Designing a minibinder against a Nudix hydrolase domain-containing protein

Our target is a Nudix hydrolase domain-containing protein from Candidatus Nealsonbacteria.

Here is its sequence, possibly one domain of the full protein: MEAYIVPDWLTVIAGLVISRRKFSEQQVLFGLRSARAAEGRWCLPTGLGAIRRDISSMLAAEAPDSLNGPMEWVRRMSERHQQAFLSPAGFALAEARWYIELPSKINPGQLEPLKPICQLDGRSLLVKIYFWLDWQSDESPEPAKTEWPFKEIKFFSKEDLKNVSVAFGCDKDLEAIFW

And here is our 74-residue starting minibinder: LSKEYLLLMIEQILFSGAGEVFKNLLPDELRELFIKFFKTKDYEILVKFLKLIFPNLSYEEIKKAVNEVKKDRQ

Structure prediction before any mutation:
Amino acid sequence: MEAYIVPDWLTVIAGLVISRRKFSEQQVLFGLRSARAAEGRWCLPTGLGAIRRDISSMLAAEAPDSLNGPMEWVRRMSERHQQAFLSPAGFALAEARWYIELPSKINPGQLEPLKPICQLDGRSLLVKIYFWLDWQSDESPEPAKTEWPFKEIKFFSKEDLKNVSVAFGCDKDLEAIFW
Amino acid sequence: LSKEYLLLMIEQILFSGAGEVFKNLLPDELRELFIKFFKTKDYEILVKFLKLIFPNLSYEEIKKAVNEVKKDRQ
């Protein structure tokens, strides 16, 4: 049994799962990175938000009684950000628009939150928050920019995704929360 | 957090255009450094900002990563 580790740091990734169903097959949009971070590997359109806090004090104040304490805190934090200005959904959408041309009518409230993923790395907590966008257009989206930071975008089935190199653990994340 | 995540964060800060959205997700102390960086273009402020997020990396490692990403789109 692994002891509960109280993290000192919190880092948030907010990403967008853009899916379509084609020929009875669920597919998810990925980009092939030409930028320096993870160059040559495929990833979801994601933004790295960073929140550094004294998580021990926050968890104690919330009186968490379970291994779900960090996840409950993340859920509450996301709710507060939505009320104050912009949620992680708004950040995920804004970052996705840097990569992908998306219809201007799409707003953060139209995105469905998926189950968060919480990863402890020593005394650091990485929280990945994904939002689902169901792609309804017959036309595939276009990259927002040519050649950089994605040189290509593509919809992958679960099986086709196994045949490429994926960065940031996006394939494992989808296996846990989407497929 | 790995160097790939550091590089991704620098890339997004410098080039994504989502700065206003990102700014509002930050705790107050980080947000003030973020605003100051964009006002002054002082990369030492960016390095200080990143050190708070990646405390286990040295200032020299962070400076190197910032310089690597800056070259990507110069």

Every structure and binding outcome here comes from a computed prediction, with nothing measured.

1. We begin with the binder change E4->R, and predicted affinity falls sharply. E4, in helix 1, rests against target A38 and forms a salt bridge with target R41. The mutant cannot be placed reliably on the target, plausibly because arginine turns that attraction into repulsion. The starting design remains the baseline, our best so far and the parent of the next mutant.

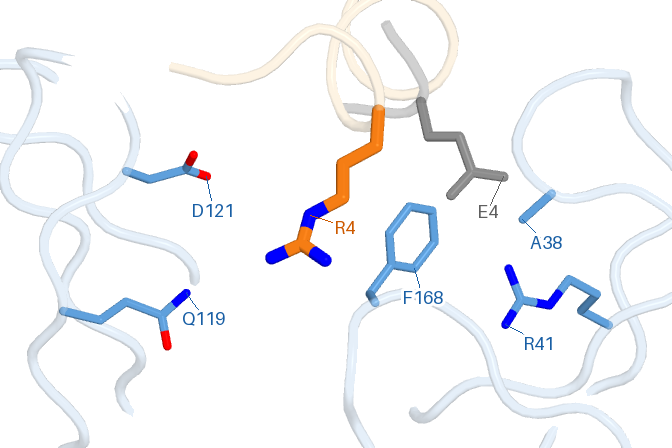
E4->R is shown near target A38 and R41, with the old side chain gray, the new one orange and target residues blue. Each close-up shows one of several predicted models, with close polar atoms joined by dashes; some don't hold up in repeat predictions, and the text doesn't count them.

2. With G17->P, predicted affinity rises. The glycine, in the loop after helix 1, has no consistent partner, whereas proline lies against target W98. Proline rings sit well on aromatic faces, and a stiffer loop may also help. This mutant becomes the baseline.

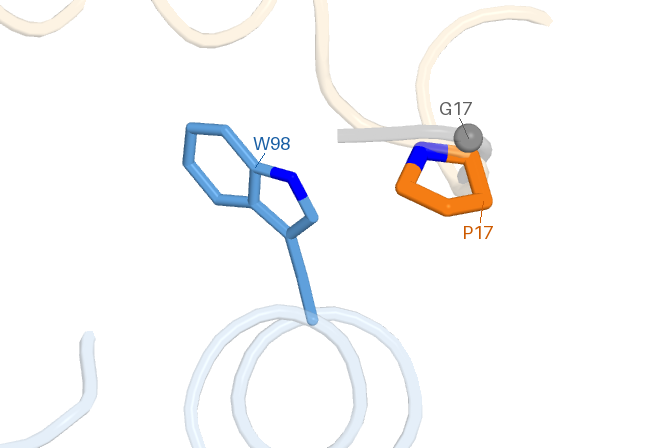
G17->P is shown beside target W98.

3. Next come E11->Y, L52->Y and E68->D, and predicted affinity falls steeply. In helix 1, tyrosine reaches target A35 and W148 but gives up E11's salt bridge to target R33. Binder position 52 keeps its backbone hydrogen bond to target W9, and D68 gains one to target R36. The lost charge pair is a likely cause, though the changes are not separated. We keep the baseline.

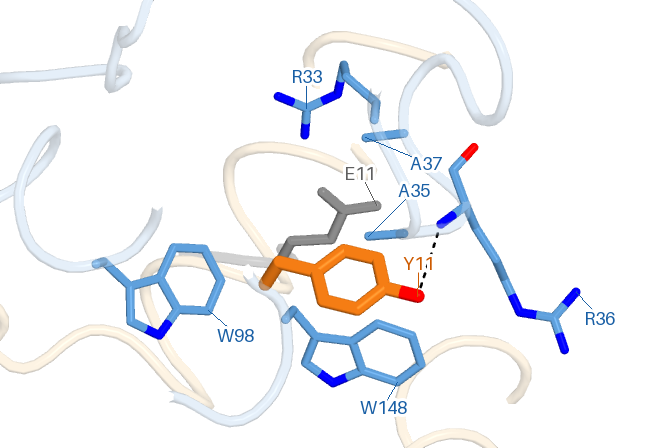
E11->Y is shown among target R33, A35, R36 and W148.

4. Predicted affinity falls a long way with Y5->E. This helix 1 tyrosine nestles among target I13, L48, L126 and F168, and hydrogen bonds to the backbone of F168. Glutamate trades all that for a salt bridge to target K128, and the binder shifts. A charge pair apparently cannot replace a ring in this hydrophobic pocket, so Y5 stays.

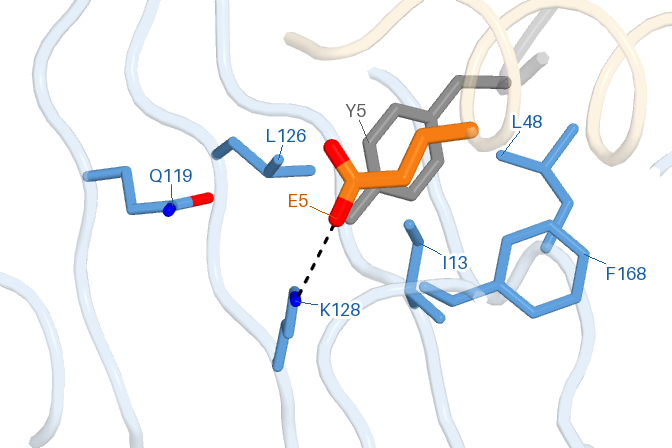
Y5->E is shown with target I13, L48, L126, K128 and F168.

5. L25->Q leaves predicted affinity about level. In helix 2, glutamine keeps leucine's contact with target F91 and adds target A50, while other contacts come and go. The position seems to tolerate a polar group, but the baseline stands.

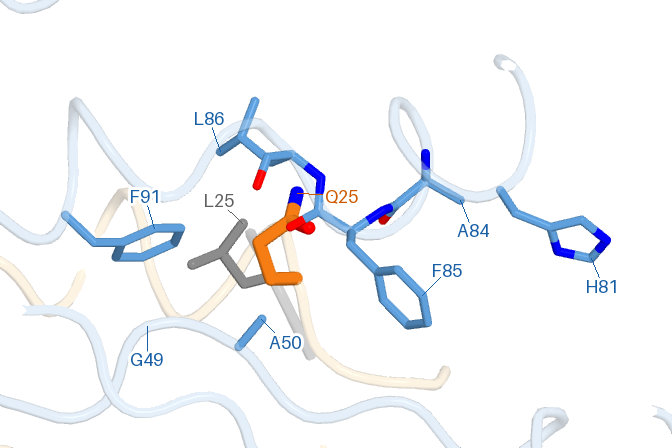
L25->Q is shown near target A50, L86 and F91.

6. When we combine L1->F, L8->V and P55->A, predicted affinity falls heavily. In the baseline, L1 touches target T11 and L126, L8 touches target L48 and F168, and the loop residue P55 has no lasting contact. The mutant has no dependable binding arrangement. Phenylalanine might crowd the binder's tip, or valine might reach too little of the target, but we cannot assign blame. None is kept.

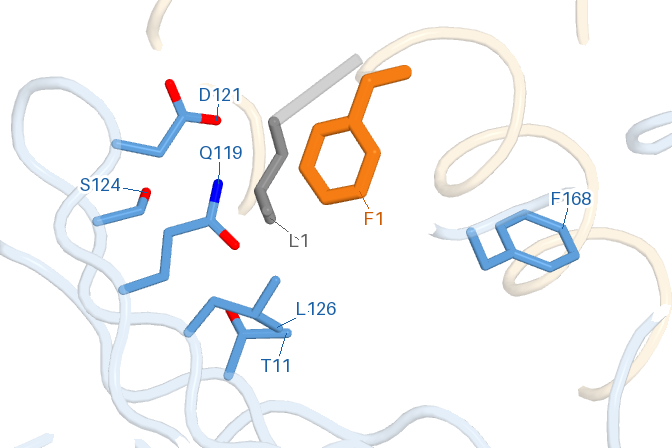
L1->F is shown near target T11 and L126, with the mutant laid onto the earlier design's pose.

7. Now take A18->N with V21->I: predicted affinity rises. In the loop, alanine simply touches target A94. Asparagine keeps that contact and hydrogen bonds to the A94 backbone and to target E95. In helix 2, position 21 switches from target L86 to F91. Either the polar bonds or the new hydrophobic fit could be responsible, and both changes enter the baseline.

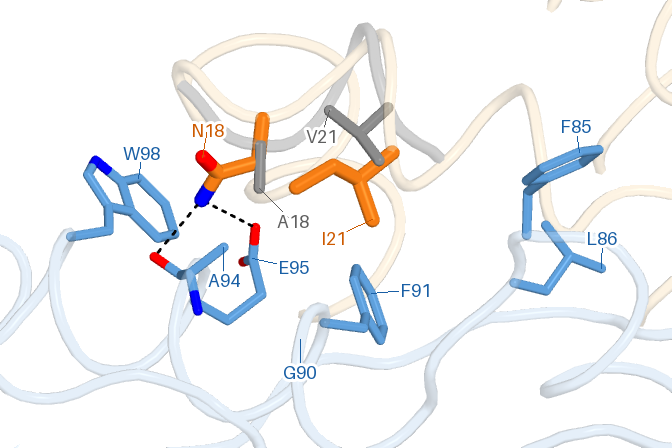
A18->N and V21->I are shown with target L86, F91, A94 and E95.

8. After E4->D and L25->M, predicted affinity is essentially unchanged. Aspartate preserves the salt bridge to target R41 and adds a hydrogen bond to the target A38 backbone. Methionine stays against target F91 while exchanging target L86 for I51. Alongside mutant 1, this suggests that charge matters more than length at position 4. We carry neither forward.

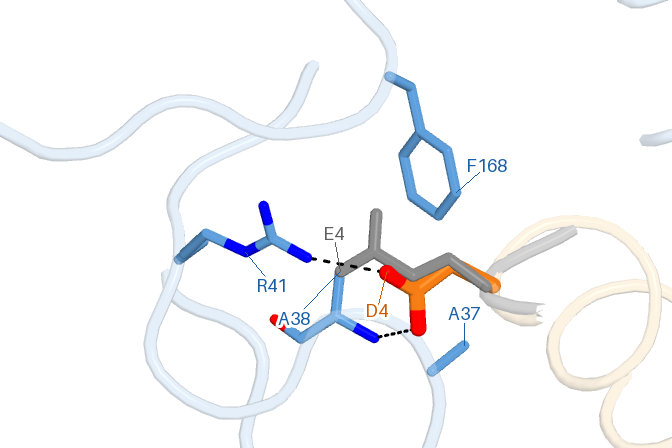
E4->D is shown beside target A38, R41 and F168.

9. P17->L comes with N24->Q, and predicted affinity falls. Leucine still meets target W98, and position 24, in helix 2, loses only a glancing contact with target L86. Those local contacts explain little. Losing proline's rigidity may matter, as may small rearrangements along helix 1. The baseline holds.

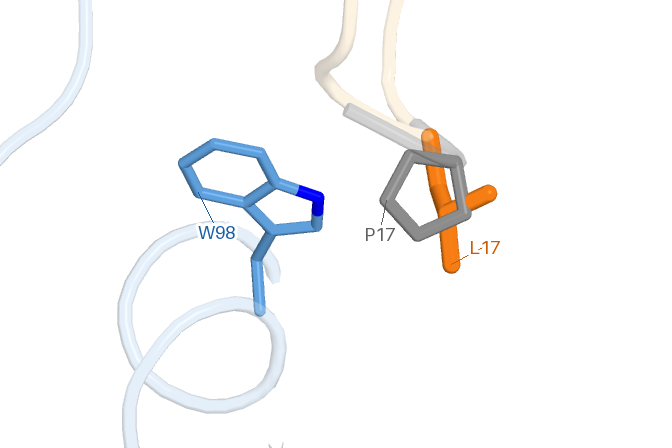
P17->L is shown next to target W98.

10. For Y5->R, S16->I and I21->L, predicted affinity falls drastically, and no trustworthy placement emerges. We remove the ring that sits among target I13, L48, L126 and F168, along with the loop hydroxyl that bonds to target E95, and reshape the side chain facing target F91. Mutant 4 makes the tyrosine a suspect without clearing the others. All are dropped.

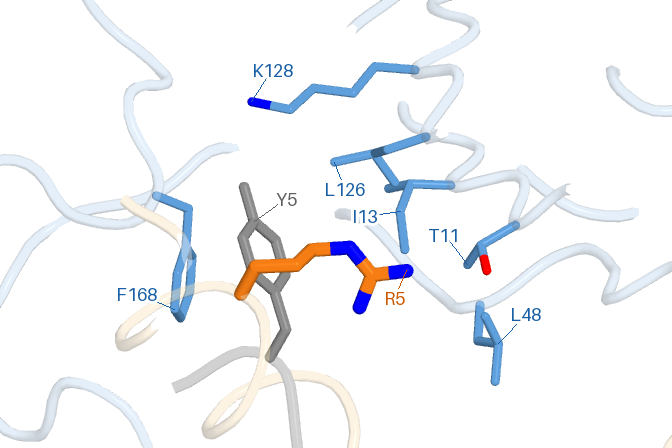
Y5->R is shown among target I13, L48, L126, K128 and F168.

11. With L8->K, F15->W and L25->M, predicted affinity rises. Lysine retains leucine's contacts with target L48 and F168 and adds hydrogen bonds to target T46 and Y99. Its hydrocarbon stem seems to stand in for leucine, and its bonded tip may offset the nearby positive charge of target R33. W15 keeps phenylalanine's partners, target W98 and W148, and M25 keeps target L86 and F91. No change earns the credit alone, and all three join the baseline.

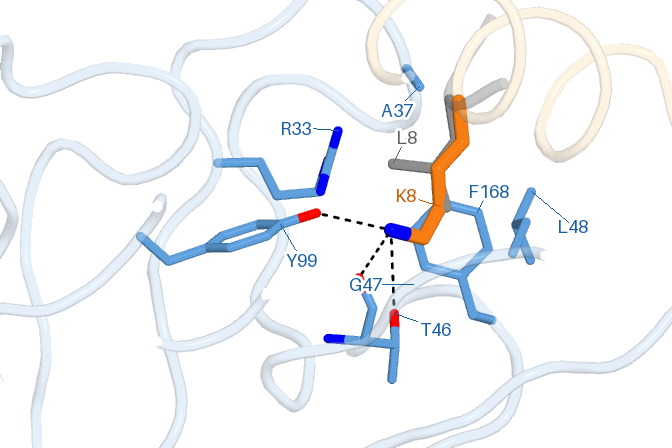
L8->K is shown with target R33, T46, L48, Y99 and F168.

12. F22->L, N56->D and L57->F bring a large fall in predicted affinity. In helix 2, F22 lies against target G49 and F91, which the smaller leucine only grazes. In a later loop, D56 gains a hydrogen bond to the target R123 backbone, while position 57 has no regular partner either way. Lost aromatic packing is a plausible cause, though F57 could disturb the binder's own fold. We stay with the baseline.

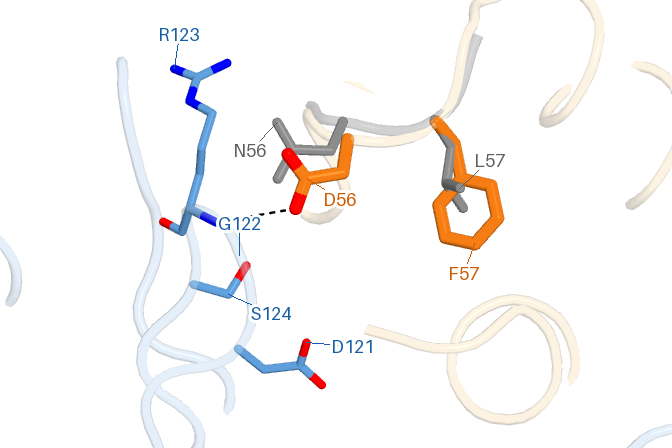
N56->D and L57->F are shown near target R123 and S124.

13. Pair Y5->E with I21->E, and predicted affinity falls far below the baseline. E5 merely brushes target K128 and F168, and binder L1 loses target T11 and L126. E21 still touches target F91. Emptying the tyrosine's pocket probably accounts for much of this, as in mutant 4, and we keep neither change.

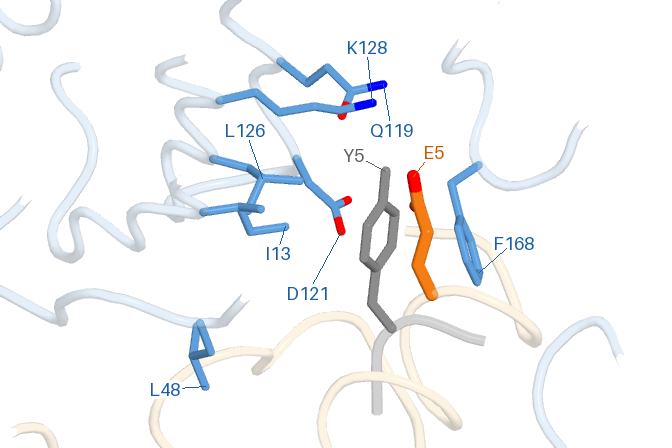
Y5->E is shown near target I13, L126, K128 and F168.

14. With N56->D alone, predicted affinity holds about steady. Asparagine only skims target R123 and S124, whereas aspartate forms a salt bridge with R123 and bonds to its backbone. These attractive contacts bring no clear gain, so the baseline remains. The fall in mutant 12 therefore probably involves F22->L, L57->F or both.

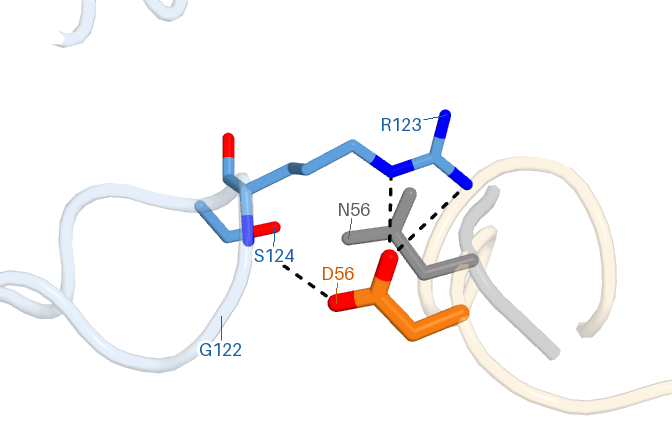
N56->D is shown beside target G122, R123 and S124.

15. Under Y5->E, L7->E and I21->E, predicted affinity falls sharply. E5 pairs with target K128 but loses the hydrophobic contacts. In helix 1, L7 rests on target R36 and A37, while E7 hardly reaches A37. E21 loses target F91. Swapping this much nonpolar surface for charge seems costly, although the tyrosine's loss alone could suffice. The baseline is unchanged.

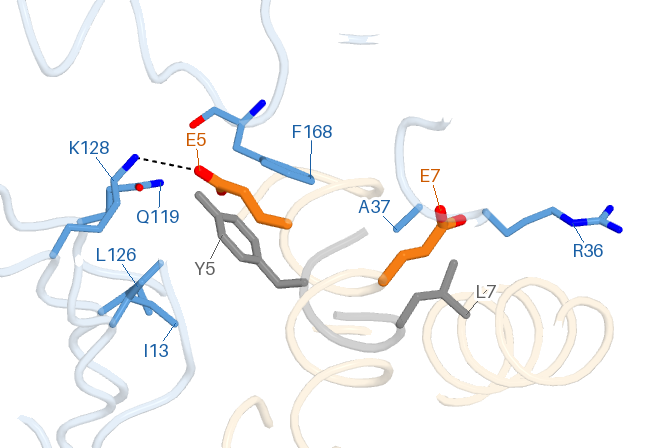
Y5->E and L7->E are shown with target R36, A37, K128 and F168.

The best design overall is mutant 11, carrying L8->K, F15->W, G17->P, A18->N, V21->I and L25->M. Its interface is confidently modelled, and its predicted affinity is far above the start's.

Here is its sequence: LSKEYLLKMIEQILWSPNGEIFKNMLPDELRELFIKFFKTKDYEILVKFLKLIFPNLSYEEIKKAVNEVKKDRQ

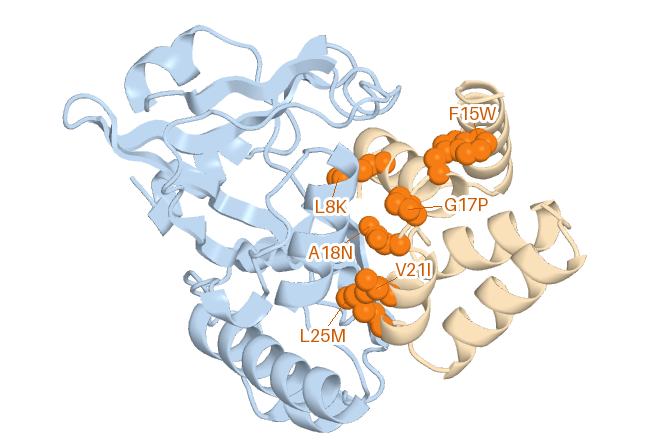
The final complex shows the target in pale blue and the binder in pale orange, with side chains that differ from the start as orange spheres.

So what does this target want? Along binder helix 1, the predictions favor an acid at position 4 for target R41, and tyrosine at 5 for the pocket of target I13, L48, L126 and F168. With evidence only from combined changes, they also favor lysine at 8 for target T46 and Y99, glutamate at 11 for target R33, and a large aromatic at 15 for target W98 and W148.

In the following loop, they favor proline at 17 against target W98, flanked by serine and asparagine that bond to target E95. In helix 2, isoleucine at 21 and phenylalanine at 22 appear to suit target F91. Of these, only the proline is tested alone. Binder positions 25 and 56 look more forgiving.

Above all, the predictions argue against a positive charge at position 4 and against trading the ring at 5 for a charged side chain, even one that gains a salt bridge.